A proline, the second of an adjacent pair in a surface loop, is the most distinctive residue of this site on acylphosphatase from Candidatus Cloacimonadota. Nearby lie a second loop and two helices, one presenting aromatic rings and the other a leucine and charged side chains. The binder is a 117-residue nanobody, numbered sequentially rather than by an antibody scheme. All structures and binding outcomes here are computed, not measured.

Target sequence: MRTLHIIATGIVQGVCFRYFTSYNARQFGIHGYVKNLSNGDVEIIAQGETQNLQPFLEKLKLGPPAARIDDIKIEEDPEQIEYDSFEITY

Starting binder: EVQLVESGGGLVQTGGSLRLSCTASGSISRFENMGWYRQVPGTQYELVAGIIDYRHIVYEDSVKGRFTISRDNAKNTLYLQMNSLKPEDTGMYYCAGLSYASREKSWGQGTQVTVSS

Structure prediction before any mutation:
Amino acid sequence: MRTLHIIATGIVQGVCFRYFTSYNARQFGIHGYVKNLSNGDVEIIAQGETQNLQPFLEKLKLGPPAARIDDIKIEEDPEQIEYDSFEITY
Amino acid sequence: EVQLVESGGGLVQTGGSLRLSCTASGSISRFENMGWYRQVPGTQYELVAGIIDYRHIVYEDSVKGRFTISRDNAKNTLYLQMNSLKPEDTGMYYCAGLSYASREKSWGQGTQVTVSS
């Protein structure tokens, strides 16, 4: 069980990216959240087993059709928060 | 590279309907994800409606209940049925697709929708 803190930069808001992320998180059994940040980036907390996180991250790097992903920063999240769902938050 | 072409835009009165079509130079079945996006000049693109993984449909809140996205593999076409149109629906409408296997993103030229009072 790992928890990743992810920041996506580019054309990532208003282009279905949060819906795309939430859908794929649920398909791979990933818990956490996705959130638009005021600076135009998208923040994602992704919690799951490494074998499930890897394909989820591959989908995020592609993004939905209208998204342009300029950068994805991935760090281990030091917080010990347990998530039981994946939510779009605000 | 697969080309997407939108059609069906035009001028319509408030309360009217339009049906947009998006055809592909190859088969649309290659795109697991497709969607309709719109832009008023000088603004950002916004999602109107999308299909994720062939069948998970999402709508922007302001169009829910009025617009319907669908795809017809036999006709090689993605549709957007737009009912109860409002002036704020005016914009250039674009069709877009994503293929995971080829890592291809395709984006059309757009079709203009103008809704008059």

Each step swaps binder residues in the best design so far, called the reference, which is initially the starting binder.

## Step 1: Leu98→Gln

Predicted binding by the Leu98→Gln variant trails that of the reference. Leu98, in CDR3, rests against the target's Phe20 and Pro65, while the variant has no reliable bound structure. A polar amide probably suits these nonpolar rings poorly.

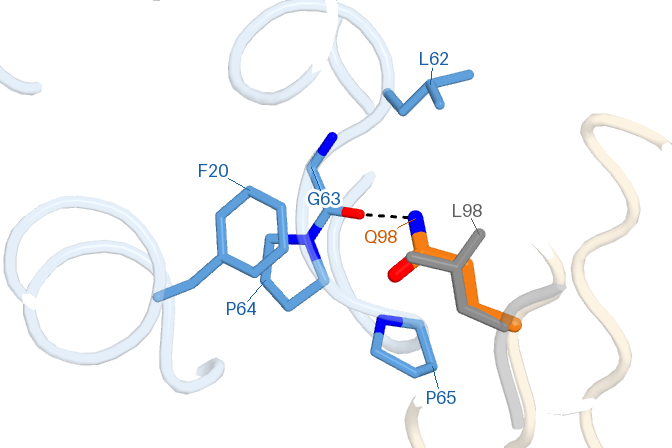
Leu98→Gln beside target Phe20, Leu62 and Pro65, with the old side chain gray, the new one orange and target residues blue. Dashes in these pictures mark polar contacts in a single prediction; the text goes by what most predictions agree on, which may be fewer bonds.

## Step 2: Ile52→Trp

Modelled binding strength for the Ile52→Trp variant seems far higher than for the reference. In CDR2, isoleucine contacts the target's Tyr19 and Tyr23; tryptophan keeps both and adds Phe20. Its broad ring plausibly covers this aromatic patch more fully, although framework contacts with the target loops also shift. The variant becomes the reference.

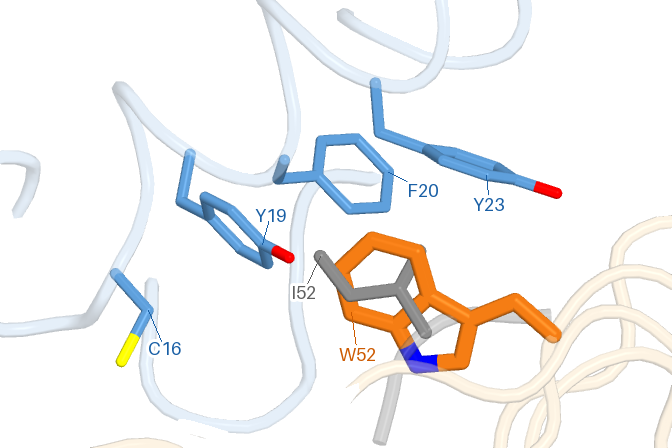
Ile52→Trp with target Cys16, Tyr19, Phe20 and Tyr23.

## Step 3: Leu98→Ile + Ser99→Asp + Tyr100→Gln + Arg103→Lys

For Leu98→Ile + Ser99→Asp + Tyr100→Gln + Arg103→Lys, predicted binding is sharply down. All four original CDR3 residues reach the target's Leu62, Ser99 and Arg103 only lightly, and Tyr100 also lies against target Phe20 and Lys59. The variant cannot be placed with confidence. Lost nonpolar packing may contribute, but no swap can be singled out.

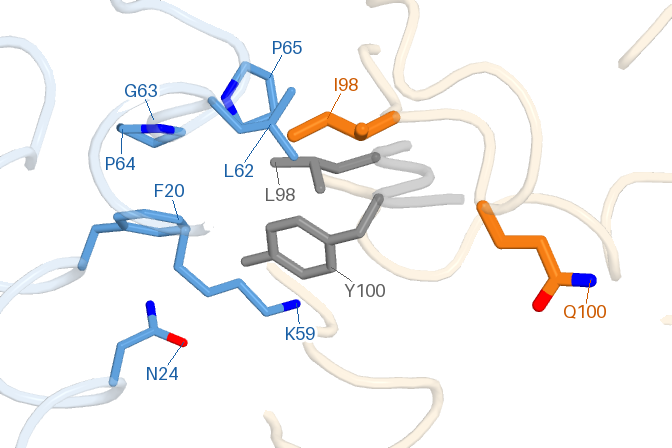
Leu98→Ile and Tyr100→Gln near target Phe20, Lys59, Leu62 and Pro65.

## Step 4: Leu98→Phe

Against the reference, the Leu98→Phe variant is predicted to bind much more weakly. Leu98 now sits among the target's Leu62, Pro64 and Pro65, and phenylalanine leaves the binding geometry uncertain. Nonpolar character alone is apparently insufficient; the rigid ring may be too bulky.

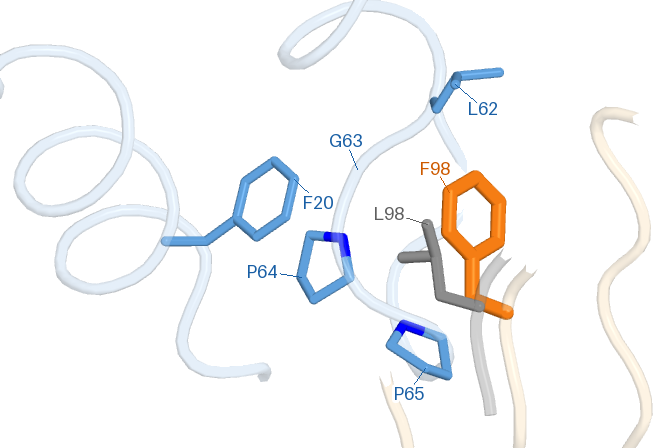
Leu98→Phe with target Phe20, Leu62, Pro64 and Pro65.

## Step 5: Arg103→Lys

Arg103→Lys in CDR3 disfavors binding in the prediction. Arginine grazes the target's Glu58, Lys61 and Leu62, while lysine grazes only Glu58 and Leu62. The charge is conserved, and such marginal contacts do not explain the decline.

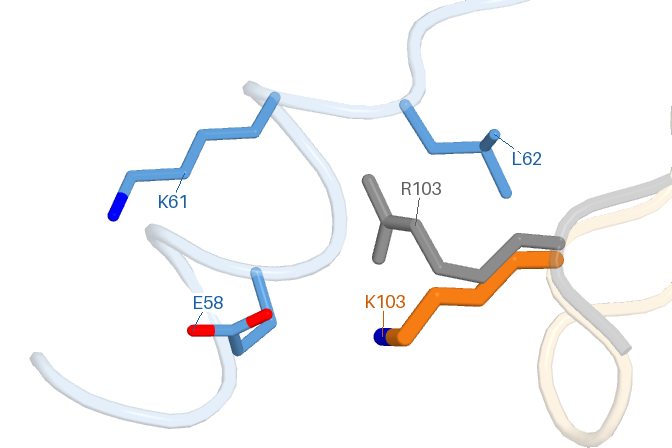
Arg103→Lys with target Glu58, Lys61 and Leu62.

## Step 6: Arg103→His

With Arg103→His, the binder is expected to bind the target far less readily. Of arginine's light contacts, histidine retains only target Leu62. A shorter, mostly neutral side chain may be a poorer partner for the target's acidic Glu58.

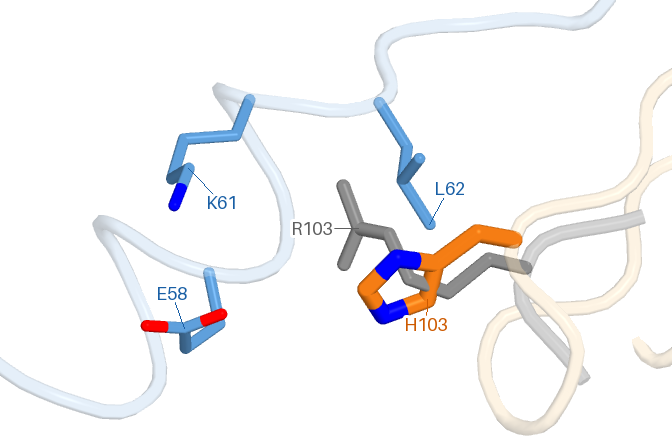
Arg103→His with target Glu58, Lys61 and Leu62.

## Step 7: Leu98→Ser

Computed binding by the Leu98→Ser variant falls far behind that of the reference. Leucine's packing against target Leu62, Pro64 and Pro65 gives way to a poorly defined complex. As with glutamine, a polar group seems mismatched to this surface.

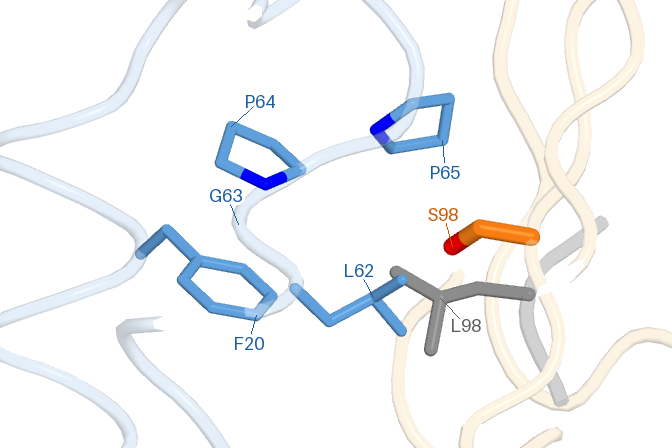
Leu98→Ser with target Phe20, Leu62, Pro64 and Pro65.

## Step 8: Tyr100→Leu

Predicted binding strength for the Tyr100→Leu variant seems far lower than for the reference. Tyrosine bridges the target's helices, contacting Phe20 on one and Lys59 and Leu62 on the other. No dependable arrangement emerges with leucine, which may lack the reach and flat face for that span.

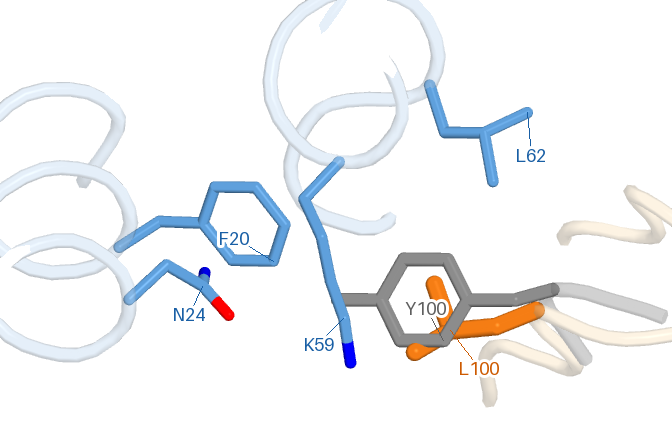
Tyr100→Leu with target Phe20, Asn24, Lys59 and Leu62.

## Step 9: Asn33→Arg + Leu98→Val + Tyr100→Phe + Lys105→Arg

For Asn33→Arg + Leu98→Val + Tyr100→Phe + Lys105→Arg, computed binding is steeply down. In the reference, CDR1's Asn33 only brushes target Phe20, while CDR3's Lys105 hydrogen-bonds to the backbone of target Leu62, Pro64 and Ala67. Arginine's wider tip might fit that backbone less well, but the variant's placement is uncertain and the four effects are inseparable.

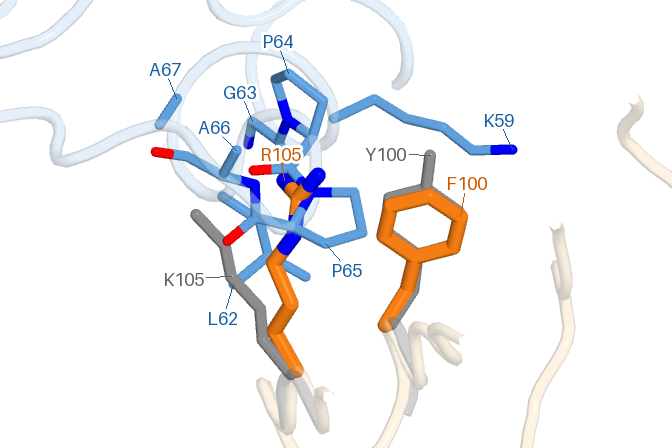
Tyr100→Phe and Lys105→Arg, laid onto the earlier design's pose, with target Lys59 and Leu62 through Ala67.

## Step 10: Tyr100→Trp

Compared with the reference, the Tyr100→Trp variant is modelled as a much weaker binder. No trustworthy structure replaces tyrosine's fit against target Phe20, Lys59 and Leu62. Aromaticity is retained, so the position probably depends on tyrosine's particular shape or its hydroxyl.

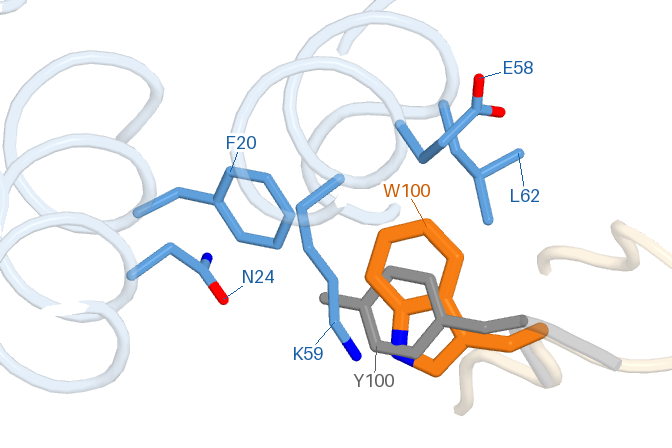
Tyr100→Trp with target Phe20, Glu58, Lys59 and Leu62.

## Step 11: Trp52→Ile + Tyr54→Arg + Leu98→Ser + Tyr100→Phe

Together, Trp52→Ile + Tyr54→Arg + Leu98→Ser + Tyr100→Phe strongly disfavor predicted binding. Ile52 still meets the target's aromatic patch, and position 54 in CDR2 has no stable contact before or after. Ser98 keeps only target Pro65, and Phe100 trades target Phe20 for Glu58. Thinner CDR3 packing is a plausible cause, consistent with step 7.

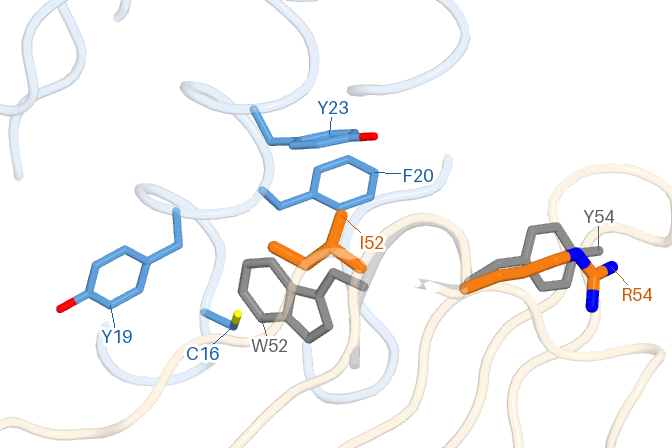
Trp52→Ile and Tyr54→Arg, the old binder laid onto the new pose, with target Cys16, Tyr19, Phe20 and Tyr23.

## Step 12: Asn33→Phe

With Asn33→Phe, the binder is predicted to bind the target more readily. Where asparagine only skims target Phe20, phenylalanine packs against Cys16 and Pro65, probably supplying nonpolar surface between the two target loops. Binder Glu32 gains a salt bridge to target Lys59, and binder Tyr37 a hydrogen bond to the backbone of target Val15, though some framework contacts with target Gly14 disappear. This variant becomes the reference.

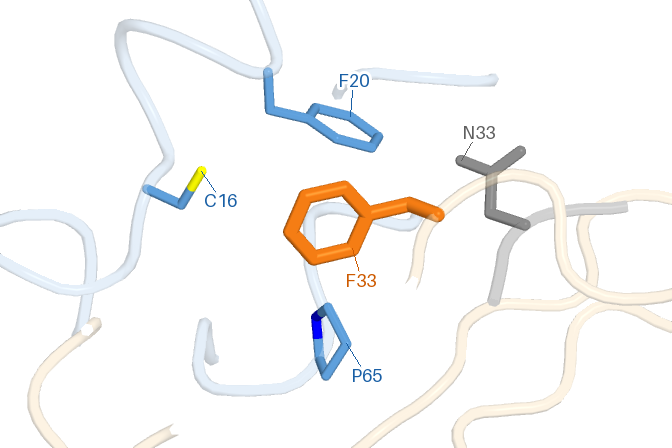
Asn33→Phe with target Cys16, Phe20 and Pro65.

## Step 13: Asp53→Gly

Modelled binding by the Asp53→Gly variant falls well short of the reference. Aspartate, in CDR2, lightly contacts target Tyr23, and glycine makes no lasting contact. Binder Tyr100 actually gains a hydrogen bond to target Asn24, so the contacts do not account for so large a loss.

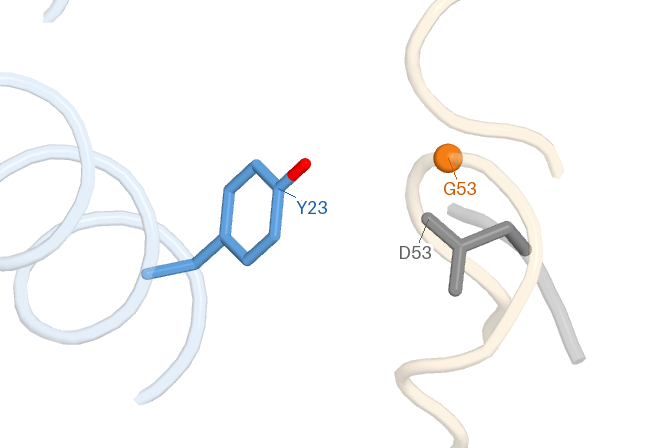
Asp53→Gly with target Tyr23.

## Step 14: Ala96→Ile

Computed binding strength for the Ala96→Ile variant seems much lower than for the reference. Alanine's methyl group, at the base of CDR3, sits against target Pro65. The variant finds no convincing bound position, suggesting too little room for a branched side chain.

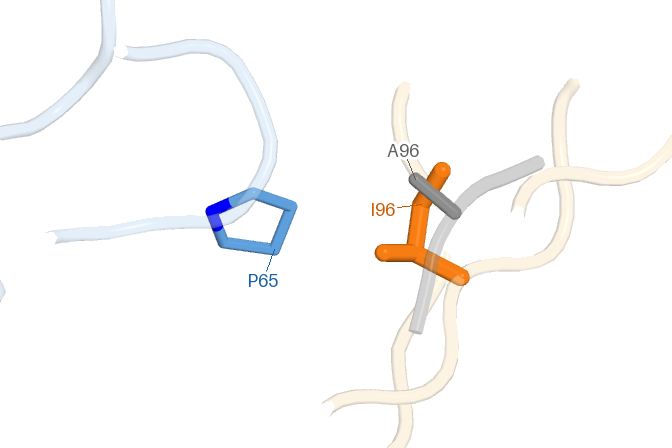
Ala96→Ile with target Pro65.

## Step 15: Asp53→Glu + Val58→Ser + Gly97→Lys + Tyr100→Phe

For Asp53→Glu + Val58→Ser + Gly97→Lys + Tyr100→Phe, expected binding is markedly down. In the reference, CDR2's Val58 packs against target Tyr19, and CDR3's Gly97 just reaches target Pro65. Serine offers less nonpolar surface and lysine could crowd the proline, but with the complex unresolved, the swaps at 53 and 100 could equally be responsible.

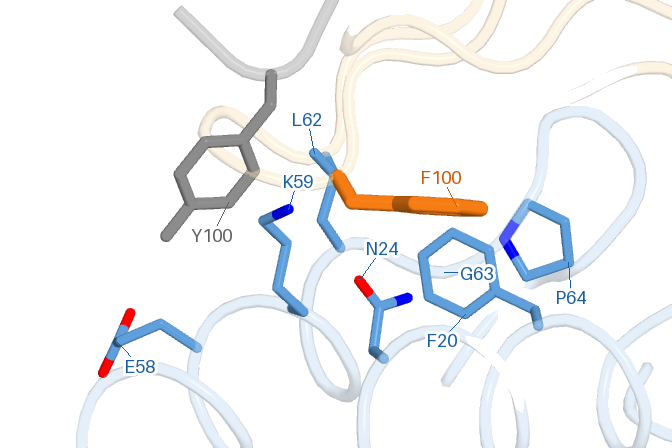
Tyr100→Phe, laid onto the earlier design's pose, with target Phe20, Glu58, Lys59 and Leu62.

## Step 16: Arg103→Lys

The Arg103→Lys variant and the reference, which now contains Phe33, are predicted to bind about equally. Arginine forms a salt bridge with target Glu58, whereas lysine only brushes target Leu62. That bridge apparently adds little, and the contrast with step 5 suggests that the swap's effect depends on its background. The reference is unchanged.

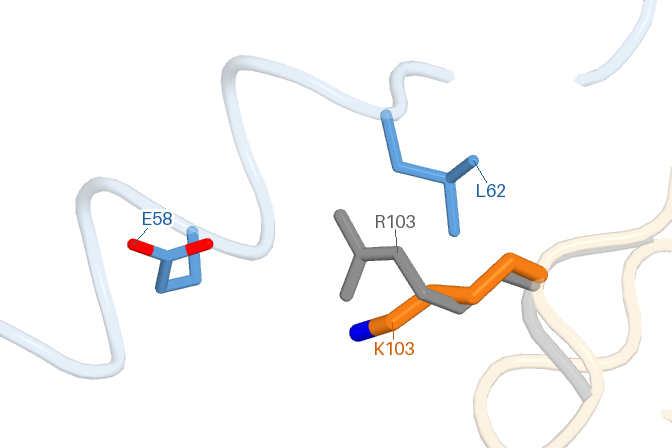
Arg103→Lys with target Glu58 and Leu62.

## Step 17: Trp52→Ile + His56→Leu + Tyr100→Phe + Glu104→Leu

In combination, Trp52→Ile + His56→Leu + Tyr100→Phe + Glu104→Leu heavily disfavor modelled binding. Ile52 loses target Phe20, Leu56 in CDR2 loosens histidine's packing on target Tyr23, and Phe100 trades target Glu58 for Phe20. Position 104 stays clear of the target, and binder Glu32 loses its salt bridge. Reduced coverage of the aromatic patch may contribute.

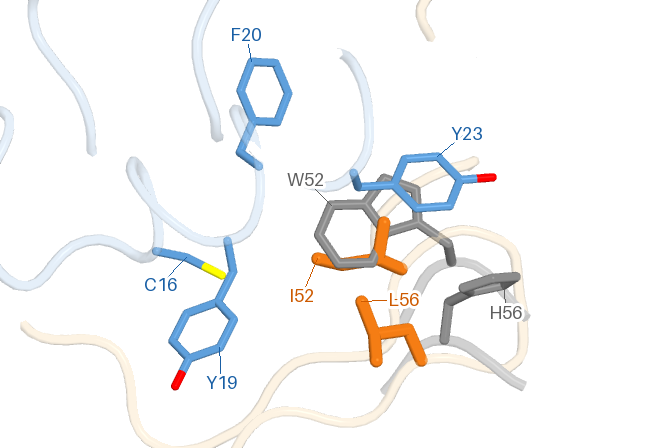
Trp52→Ile and His56→Leu with target Tyr19, Phe20 and Tyr23.

## Step 18: Tyr100→Val

With Tyr100→Val, the binder is computed to bind the target much less readily. Valine contacts target Tyr23 and Lys59, with a backbone hydrogen bond to the latter, but gives up Glu58 and Leu62. Target Lys59 also loses its bridge to binder Glu32 and lies near the like-charged binder Arg103. Removing tyrosine seems to disturb both packing and charge pairing.

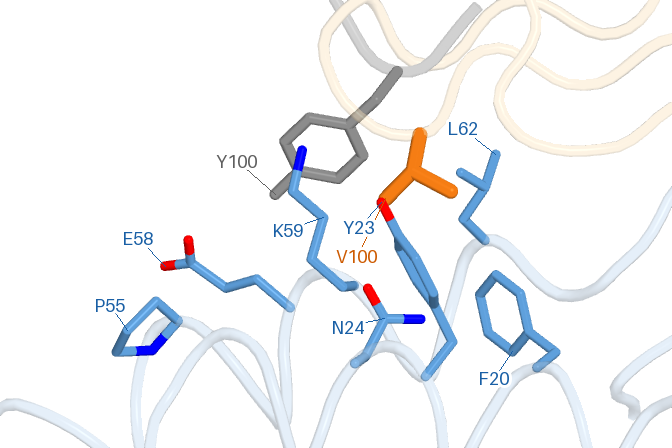
Tyr100→Val with target Tyr23, Glu58, Lys59 and Leu62.

## Step 19: Trp52→Ile + Asp53→Gly + Leu98→Ala + Arg103→Lys

Predicted binding by the Trp52→Ile + Asp53→Gly + Leu98→Ala + Arg103→Lys variant surpasses that of the reference. Ile52 retains target Tyr19, Phe20 and Tyr23, Gly53 still skims Tyr23, and Lys103 keeps the salt bridge to target Glu58. Ala98 keeps target Pro65 but relinquishes Phe20 and Leu62. Meanwhile, binder Phe33 gains target Pro64, and binder Tyr100 gains target Phe20 and a hydrogen bond to the backbone of target Gly63.

A smaller residue at 98 may let these rings settle closer, but no swap can be credited individually. Alone, Asp53→Gly is strongly unfavorable and Arg103→Lys neutral on the same reference, so context appears to matter. All four swaps are kept.

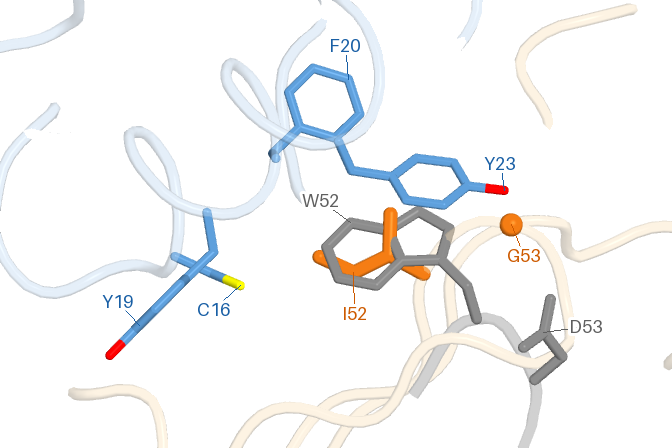
Trp52→Ile and Asp53→Gly with target Cys16, Tyr19, Phe20 and Tyr23.

## The resulting design

The step 19 variant is the best overall, with a confidently modelled interface and far stronger predicted binding than the starting binder. Its net changes are Asn33→Phe + Asp53→Gly + Leu98→Ala + Arg103→Lys.

Final binder: EVQLVESGGGLVQTGGSLRLSCTASGSISRFEFMGWYRQVPGTQYELVAGIIGYRHIVYEDSVKGRFTISRDNAKNTLYLQMNSLKPEDTGMYYCAGASYASKEKSWGQGTQVTVSS

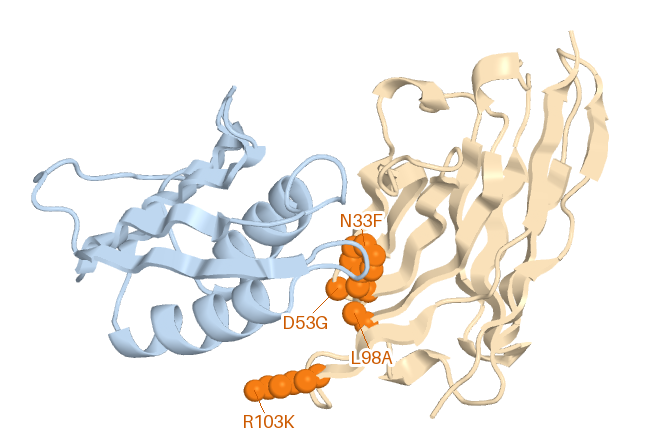
The whole final complex, with the target pale blue, the binder pale orange and side chains that differ from the start as orange spheres.

## What the target wants

The predictions favor close, nonpolar packing around the target's Pro65, supplied by binder Phe33, Ala96 and Ala98 with framework Tyr37 and Trp107. They favor a small residue at 96, and leucine or, in the final combination, alanine at 98. Isoleucine at 96 and polar or aromatic side chains at 98 are best avoided.

Between the target helices, the predictions favor tyrosine at binder position 100: leucine, valine and tryptophan each fare much worse, as does every combination replacing it. The target's Tyr19, Phe20 and Tyr23 suit a hydrophobic residue at binder position 52, supported by His56 and Val58. Tryptophan is favored there in the starting background, while isoleucine serves in the final one. Glycine at 53 is unfavorable as a lone swap.

Polar contacts complete the modelled interface. Binder Lys105 hydrogen-bonds to the backbone of the target's proline loop, and binder Tyr37, Gln44 and Leu47 to that of target Gln13 through Val15, although none is tested alone. Binder Glu32 pairs with target Lys59, and opposite target Glu58 the predictions favor arginine or lysine at binder position 103 over histidine.